Engineer: The binder covers a patch of helix and loop, rich in basic and aromatic side chains, on a GIY-YIG domain-containing protein from the TACK group.

The target is: MMYLDRWEPLVRLLPAKGVYALIVMIPLSLTFKAGGLKEVSLSEGLYIYVGSALGQGLLPRRVARHLSFFKKLRWHVDYLLTLRCVKVVGVVASYVHEKLECDLVRKLLLKGFKPTVRGFGSSDCRCYSHLLLSPSQEVKPTTLLVEEAIRELGAEPMSVFLENLKKTQYLKSYE

The starting minibinder, our first parent, is: SLKEELEEIKELVKKASSEEDDDKILDINEEILDIIAGNEELEEFIKEHGSGNQEAFDEFIEILEQQ

Computed backbone of the complex, before any changes:
Amino acid sequence: MMYLDRWEPLVRLLPAKGVYALIVMIPLSLTFKAGGLKEVSLSEGLYIYVGSALGQGLLPRRVARHLSFFKKLRWHVDYLLTLRCVKVVGVVASYVHEKLECDLVRKLLLKGFKPTVRGFGSSDCRCYSHLLLSPSQEVKPTTLLVEEAIRELGAEPMSVFLENLKKTQYLKSYE
Amino acid sequence: SLKEELEEIKELVKKASSEEDDDKILDINEEILDIIAGNEELEEFIKEHGSGNQEAFDEFIEILEQQ
Repeated sequence: MMYLDRWEPLVRLLPAKGVYALIVMIPLSLTFKAGGLKEVSLSEGLYIYVGSALGQGLLPRRVARHLSFFKKLRWHVDYLLTLRCVKVVGVVASYVHEKLECDLVRKLLLKGFKPTVRGFGSSDCRCYSHLLLSPSQEVKPTTLLVEEAIRELGAEPMSVFLENLKKTQYLKSYE
Repeated sequence: SLKEELEEIKELVKKASSEEDDDKILDINEEILDIIAGNEELEEFIKEHGSGNQEAFDEFIEILEQQ
């Protein structure tokens, strides 16, 4: 079907609960306010937002909310994902019964991901940030590193790639 | 017609803005996307703006009405 980021396909592709990582493309430097955080500055690159949804059936709906056209701003990541140039280009998820967000973040740091803003998505845990900068600018290598990290936690990853505008095309449309 | 589709979307966004249940807001989003399906101008808006909120939607409507 022509709409890969529609919620119906996501329900069939994602595990019913567990841990997930959004692969977020930021095509140029951004500055924005994320709720109660001070002003946030992010450089161009690929980022990972790590979250979890442990209610049965909740993970696909949570990811669908992240991708939705219209939403109320409730979480730090909502302020980032509603910026026009910011795109979610993929989702990596795994069926697990436990909250593994911080463990996954820790594994990703060991693989060369870098933390960004202190407290982003991590107000209730000891992680510095759940928004990480990838060591690669390419989606597939980034996805493979996330999948490897999930396997090292003893879980099985699955990945969904989403249609996205290329950075060059976006810049041309603004000329 | 595009005018009728825009009015439907306006009403759905208004409904979603007054809603507190995120699951119901998602259902309203699905209705909006069904209206947008098959309309190239509206589909381009989704690709350019990604996820949005009331402010992004108001901007989208203003752009379309000026065309």

Analyst: The structures and outcomes here are model predictions, plausible but untested by experiment.

Engineer: Binder loop residue E19 hydrogen-bonds through its backbone to target K72, L26 in helix 2 rests against target R61, A64 and R65, and E59 in helix 4 pairs with target R84. Does E19D/L26G/E59Y damage the interface?

Analyst: Yes, predicted binding suffers, and no reliable pose emerges. Glycine removes packing and tends to loosen helices, while tyrosine cannot form a salt bridge, but any of the three could be responsible.

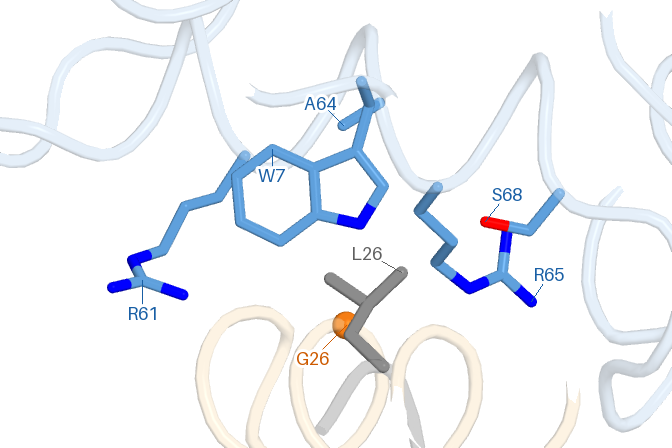
L26G near target R61, A64 and R65, with the old side chain gray, the new one orange and target residues blue. The close-ups each come from a single predicted structure, whose polar contacts are dashed; the text counts only contacts that most of the models share.

Engineer: Binder D22, in helix 2, lies against target R65 and R74, forming salt bridges with both. Is D22V deleterious?

Analyst: Yes, it is predicted to be, and the binder's placement becomes uncertain. The two arginines probably need a negative partner, which valine cannot supply.

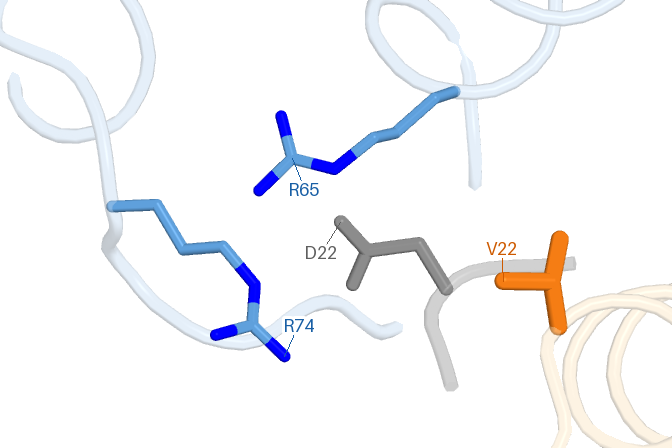
D22V on the parent's pose, with target R65 and R74.

Engineer: Binder N29, in helix 2, hydrogen-bonds to the backbone of target F69 and F70 and leans on F70. E43, in helix 3, grazes target M2. Up, down or flat for N29Y/E43Q?

Analyst: Down, in the prediction, with no dependable pose. Tyrosine may be too bulky to replace those bonds, though E43Q could contribute.

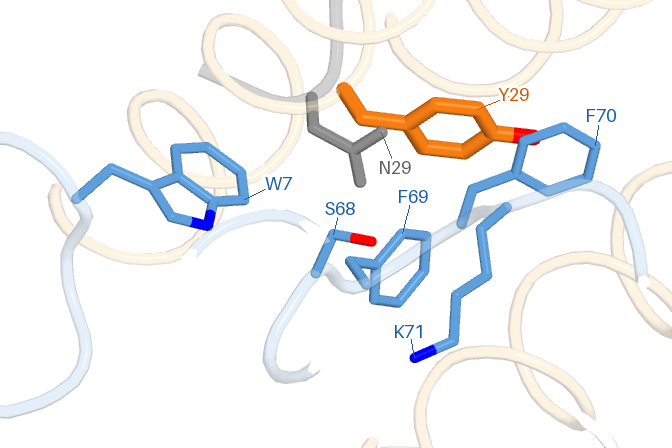
N29Y on the parent's pose, near target F69 and F70.

Engineer: With N29Q alone, at that same backbone contact, is the modelled grip tighter or looser than the parent's?

Analyst: Looser in the model, which cannot place it reliably. Glutamine keeps the amide but adds a carbon, suggesting that reach matters here.

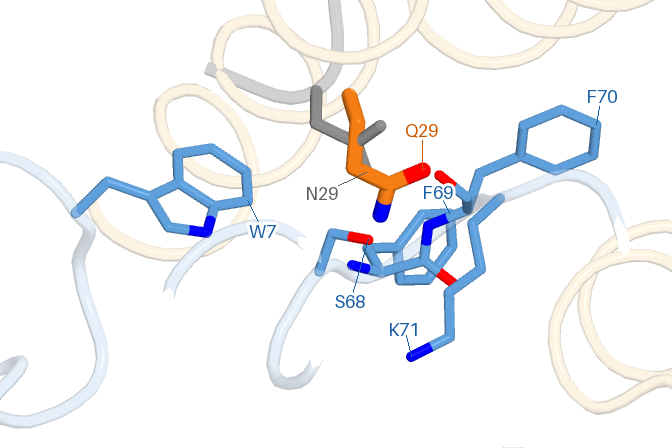
N29Q on the parent's pose, near target F69 and F70.

Engineer: Binder D34, in helix 2, pairs with target R6. In helix 3, E43 brushes target M2, and G50 brushes target F69 and K87. Judge D34E/E43D/G50A: does binding drop?

Analyst: Yes, predicted binding drops, and the pose is unresolved. Charges are preserved, so altered reach or the added methyl may be responsible.

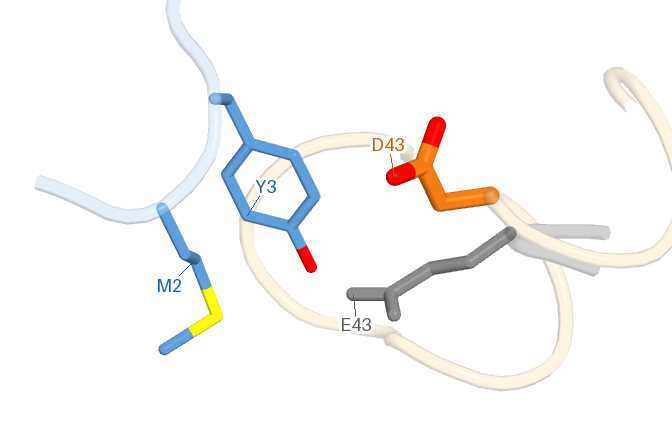
E43D on the parent's pose, with target M2 and Y3.

Engineer: Binder S17, in helix 1, and E19 both bond through their backbones to target K72, while N29 holds the target's F69 and F70 backbone. Does S17G/E19D/N29A harm the interface?

Analyst: Yes, binding likely suffers in the model, which finds no convincing arrangement. Alanine lacks the hydrogen-bonding amide and glycine may loosen helix 1, but neither is tested alone.

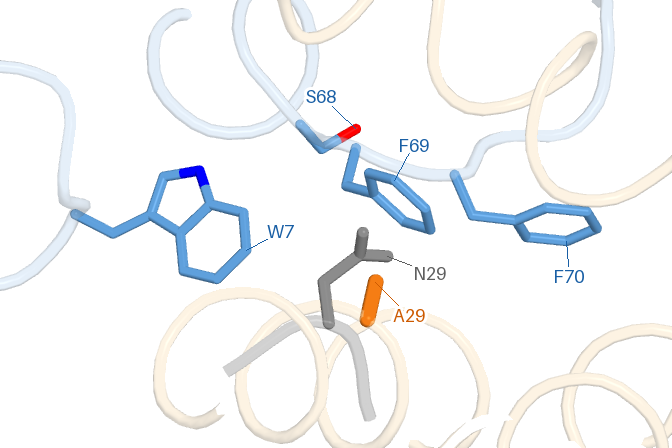
N29A on the parent's pose, near target F69 and F70.

Engineer: Is S17N/E59M deleterious? It changes the binder residues bonded to target K72 and paired with target R84.

Analyst: Yes, by prediction, leaving the docking uncertain. Methionine gives up the charge and asparagine suits helices poorly, so either could matter.

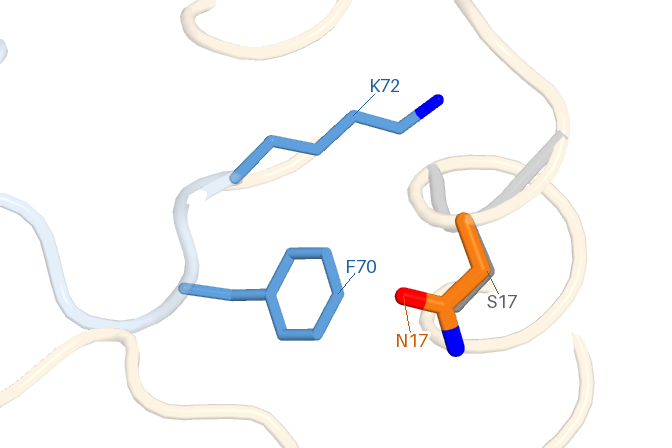
S17N on the parent's pose, with target F70 and K72.

Engineer: Besides N29 at the target backbone, binder H49 in helix 3 skims target R84 and K87, and loop residue G52 skims target S68, F69, K71 and T82. Up, down or flat for N29V/H49E/G52L?

Analyst: Predicted down, without a trustworthy pose. Valine's side chain cannot hydrogen-bond, and leucine might crowd the loop; the effects are inseparable.

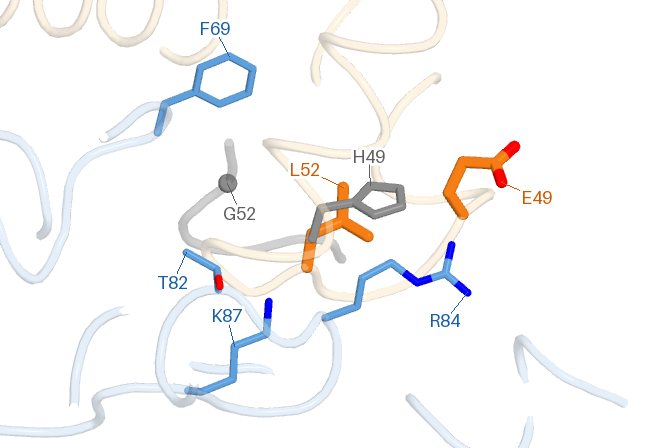
G52L and H49E on the parent's pose, with target F69, T82, R84 and K87.

Engineer: In the binder's loop before helix 4, N53 lightly touches target F69 and T82, and A56 has no lasting contact. Does N53H/A56S bind more tightly or more loosely?

Analyst: More tightly, the model predicts, so it becomes the parent. H53 grazes target T82 and R84, and S56 still has no steady partner. The pose shifts: binder N29 gains packing against target S68, and binder F57 against target K71, while the E19 bond to target K72 and the E59 bridge to target R84 disappear. A reshaped loop may explain it, but neither mutation earns individual credit.

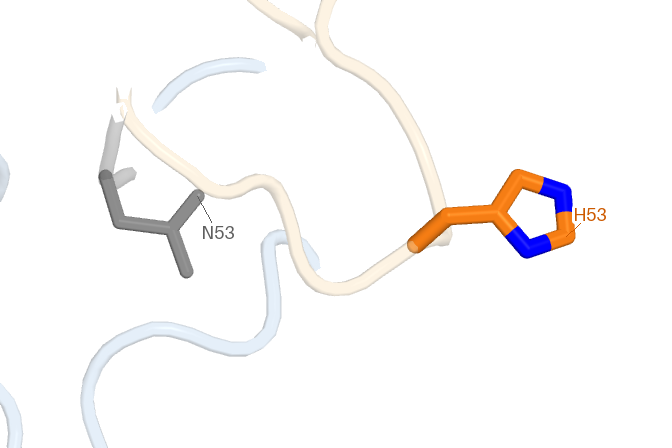
N53H, with the old binder laid onto the new pose and no target residue close enough to draw.

Engineer: Binder N29 now sits against target W7, S68 and F70, bonding to the F70 backbone, and loop residue Q54 rests on target L83. Judge N29W/Q54Y: does binding drop?

Analyst: Yes, expected binding falls, and no clear pose remains. The rings may not fit where the slimmer amides sit.

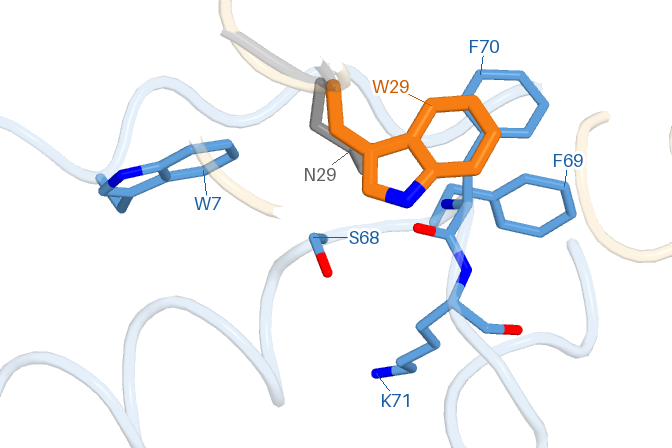
N29W on the parent's pose, near target W7, S68 and F70.

Engineer: Does N29Y by itself, at that same site in this parent, damage the interface?

Analyst: Yes, predicted binding suffers greatly, with no credible placement. This isolates tyrosine and suggests that, despite its aromatic neighbours, the position needs a compact hydrogen-bonding group.

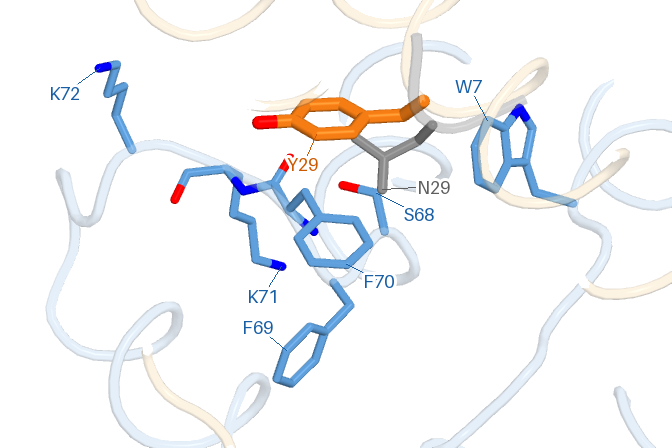
N29Y on the parent's pose, near target W7, S68 and F70.

Engineer: Binder S17 still bonds to target K72, while D27, in helix 2, now lacks a steady partner. Is S17Q/D27E deleterious?

Analyst: Yes, the prediction is worse and the pose doubtful. The contacts offer no clear explanation.

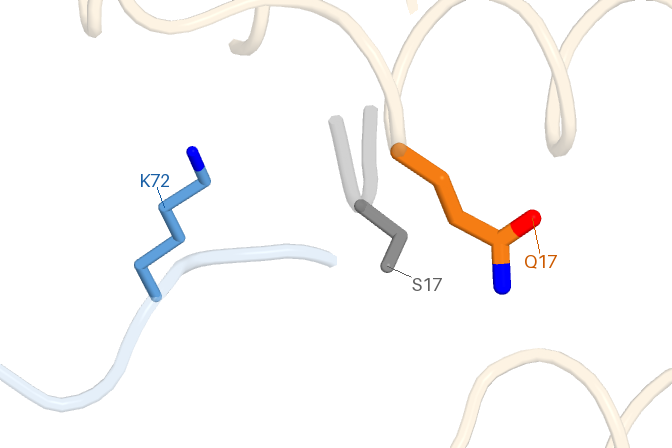
S17Q with target K72.

Engineer: Binder N29 bonds to the target's F70 backbone, D34 pairs with target R6, and I46 in helix 3 grazes target L4. Up, down or flat for N29W/D34M/I46N?

Analyst: Far down in the prediction, with no settled pose. Losing both a hydrogen bond and a salt bridge could account for it, as could making a hydrophobic helix position polar.

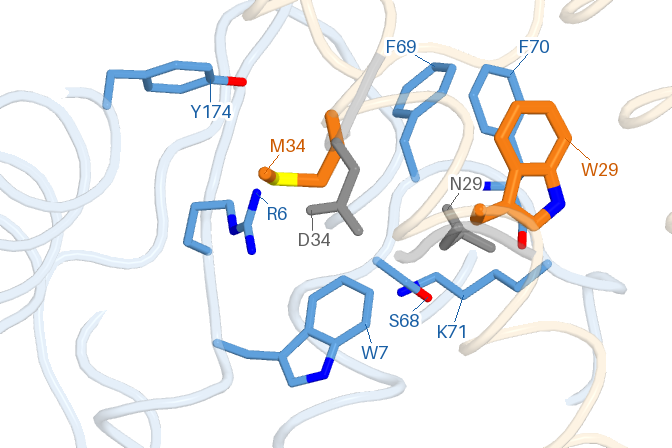
N29W and D34M on the parent's pose, near target R6, W7 and F70.

Engineer: Binder E19 now only brushes target K72, E43 brushes target Y170, and N29 keeps its bond to target F70. Is E19Q/N29D/E43R tighter or looser?

Analyst: Looser, as computed, and not reliably docked. Aspartate matches asparagine's size but cannot donate a side-chain hydrogen bond, which may matter, though the other mutations also change charge.

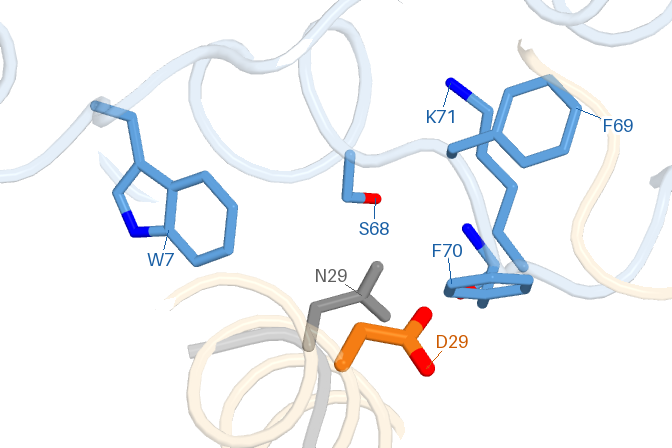
N29D on the parent's pose, near target S68 and F70.

Engineer: Binder D22 bridges target R65 and R74, E43 grazes target Y170, and F57 in helix 4 lies against target F70 and K71. Judge D22S/E43P/F57L: does binding drop?

Analyst: Yes, predicted binding drops sharply, and the pose is indeterminate. Removing the charge at 22 echoes D22V, but proline may also disrupt helix 3, and leucine offers less packing surface.

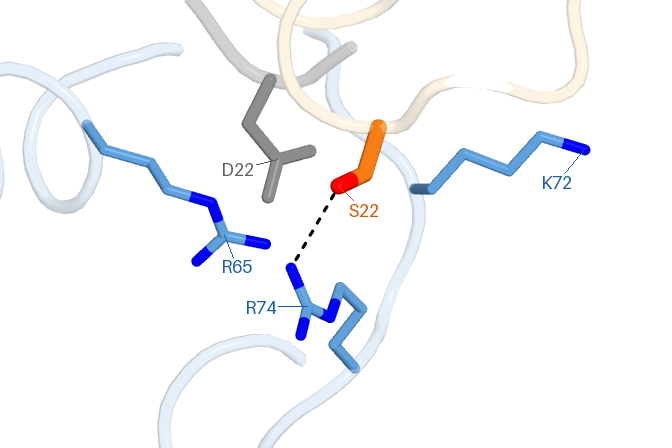
D22S with target R65, K72 and R74.

Engineer: Does S17L, at the binder's backbone bond to target K72, damage the interface?

Analyst: No, predicted binding benefits greatly, making this the parent. L17 keeps that bond, and the pose shifts. Binder E19 regains its bond to target K72, L26 packs against target R65, and E30 pairs with target R6. Binder V13 leaves target F70, while E20 loses its bridge and D22 its packing with target R74. Leucine adds no target contact itself; perhaps it steadies helix 1 through hydrophobic packing that glycine, asparagine and glutamine cannot match.

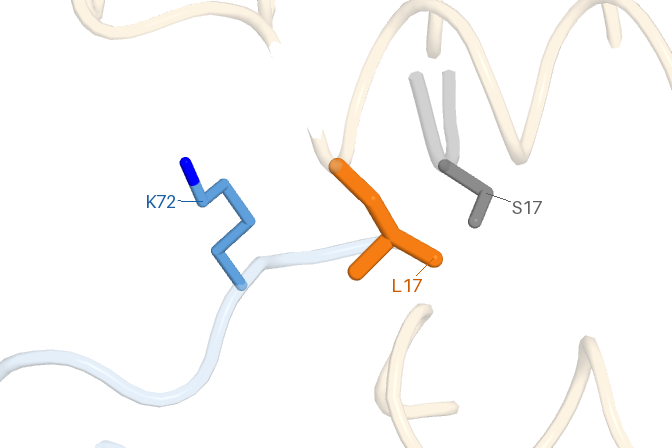
S17L with target K72.

Engineer: Binder Q54 now hydrogen-bonds to the target's H66 backbone and K71, and rests against target L81 and T82. Is Q54N deleterious?

Analyst: Yes, severely so in the prediction. N54 keeps the packing but trades both bonds for one to the target's L81 backbone, and binder N29 stops packing against target F70. The shorter side chain probably cannot reach the original partners.

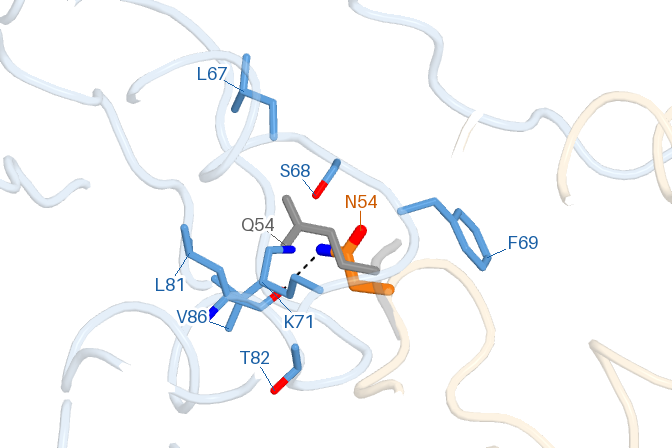
Q54N near target K71, L81 and T82.

Engineer: Binder E30, in helix 2, pairs with target R6, which loop residue A37 grazes. Loop residue E55 bonds backbone to backbone with target F69 and K71 and lies against target F69 and F70. Up, down or flat for E30Y/A37N/E55I?

Analyst: Up, in the prediction, so all three are kept. Y30 just skims target E8 and A64, N37 has no steady partner, and I55 retains both backbone bonds and the F69 packing. Binder E20 regains its bridge to target R74, while binder L26, L33 and H53 lose contacts with target R65, R6 and C85, respectively. Isoleucine may suit this strand-like pairing beside a phenylalanine, but its share is unknown.

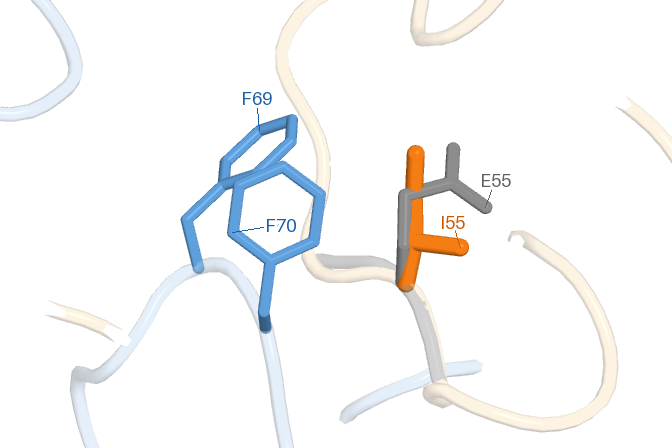
E55I with target F69 and F70.

Engineer: Which design is best overall?

Analyst: That variant, carrying S17L/E30Y/A37N/N53H/E55I/A56S. Its modelled interface is confident, and its predicted binding is far better than the start's.

Its sequence is: SLKEELEEIKELVKKALSEEDDDKILDINYEILDIINGNEELEEFIKEHGSGHQISFDEFIEILEQQ

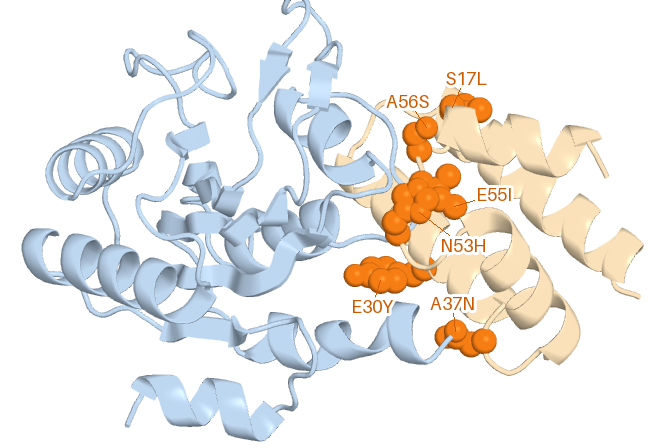
The final complex, with the target pale blue, the binder pale orange and side chains that differ from the start as orange spheres.

Engineer: What does this target want from a binder?

Analyst: The predictions favor acids at binder positions 20, 22, 23 and 27, facing target R61, R65, K72 and R74, with the best evidence for D22. Target F70 is covered by the binder's hydrophobic I32, L33, I36, F57 and F60, while the backbones of binder I55 and F57 pair with the target's loop.

The model prefers leucine at binder position 17, asparagine at 29 and glutamine at 54. It argues against removing the charge at 22, placing rings at 29, or swapping the two amides: one carbon more at 29, or one fewer at 54, weakens predicted binding.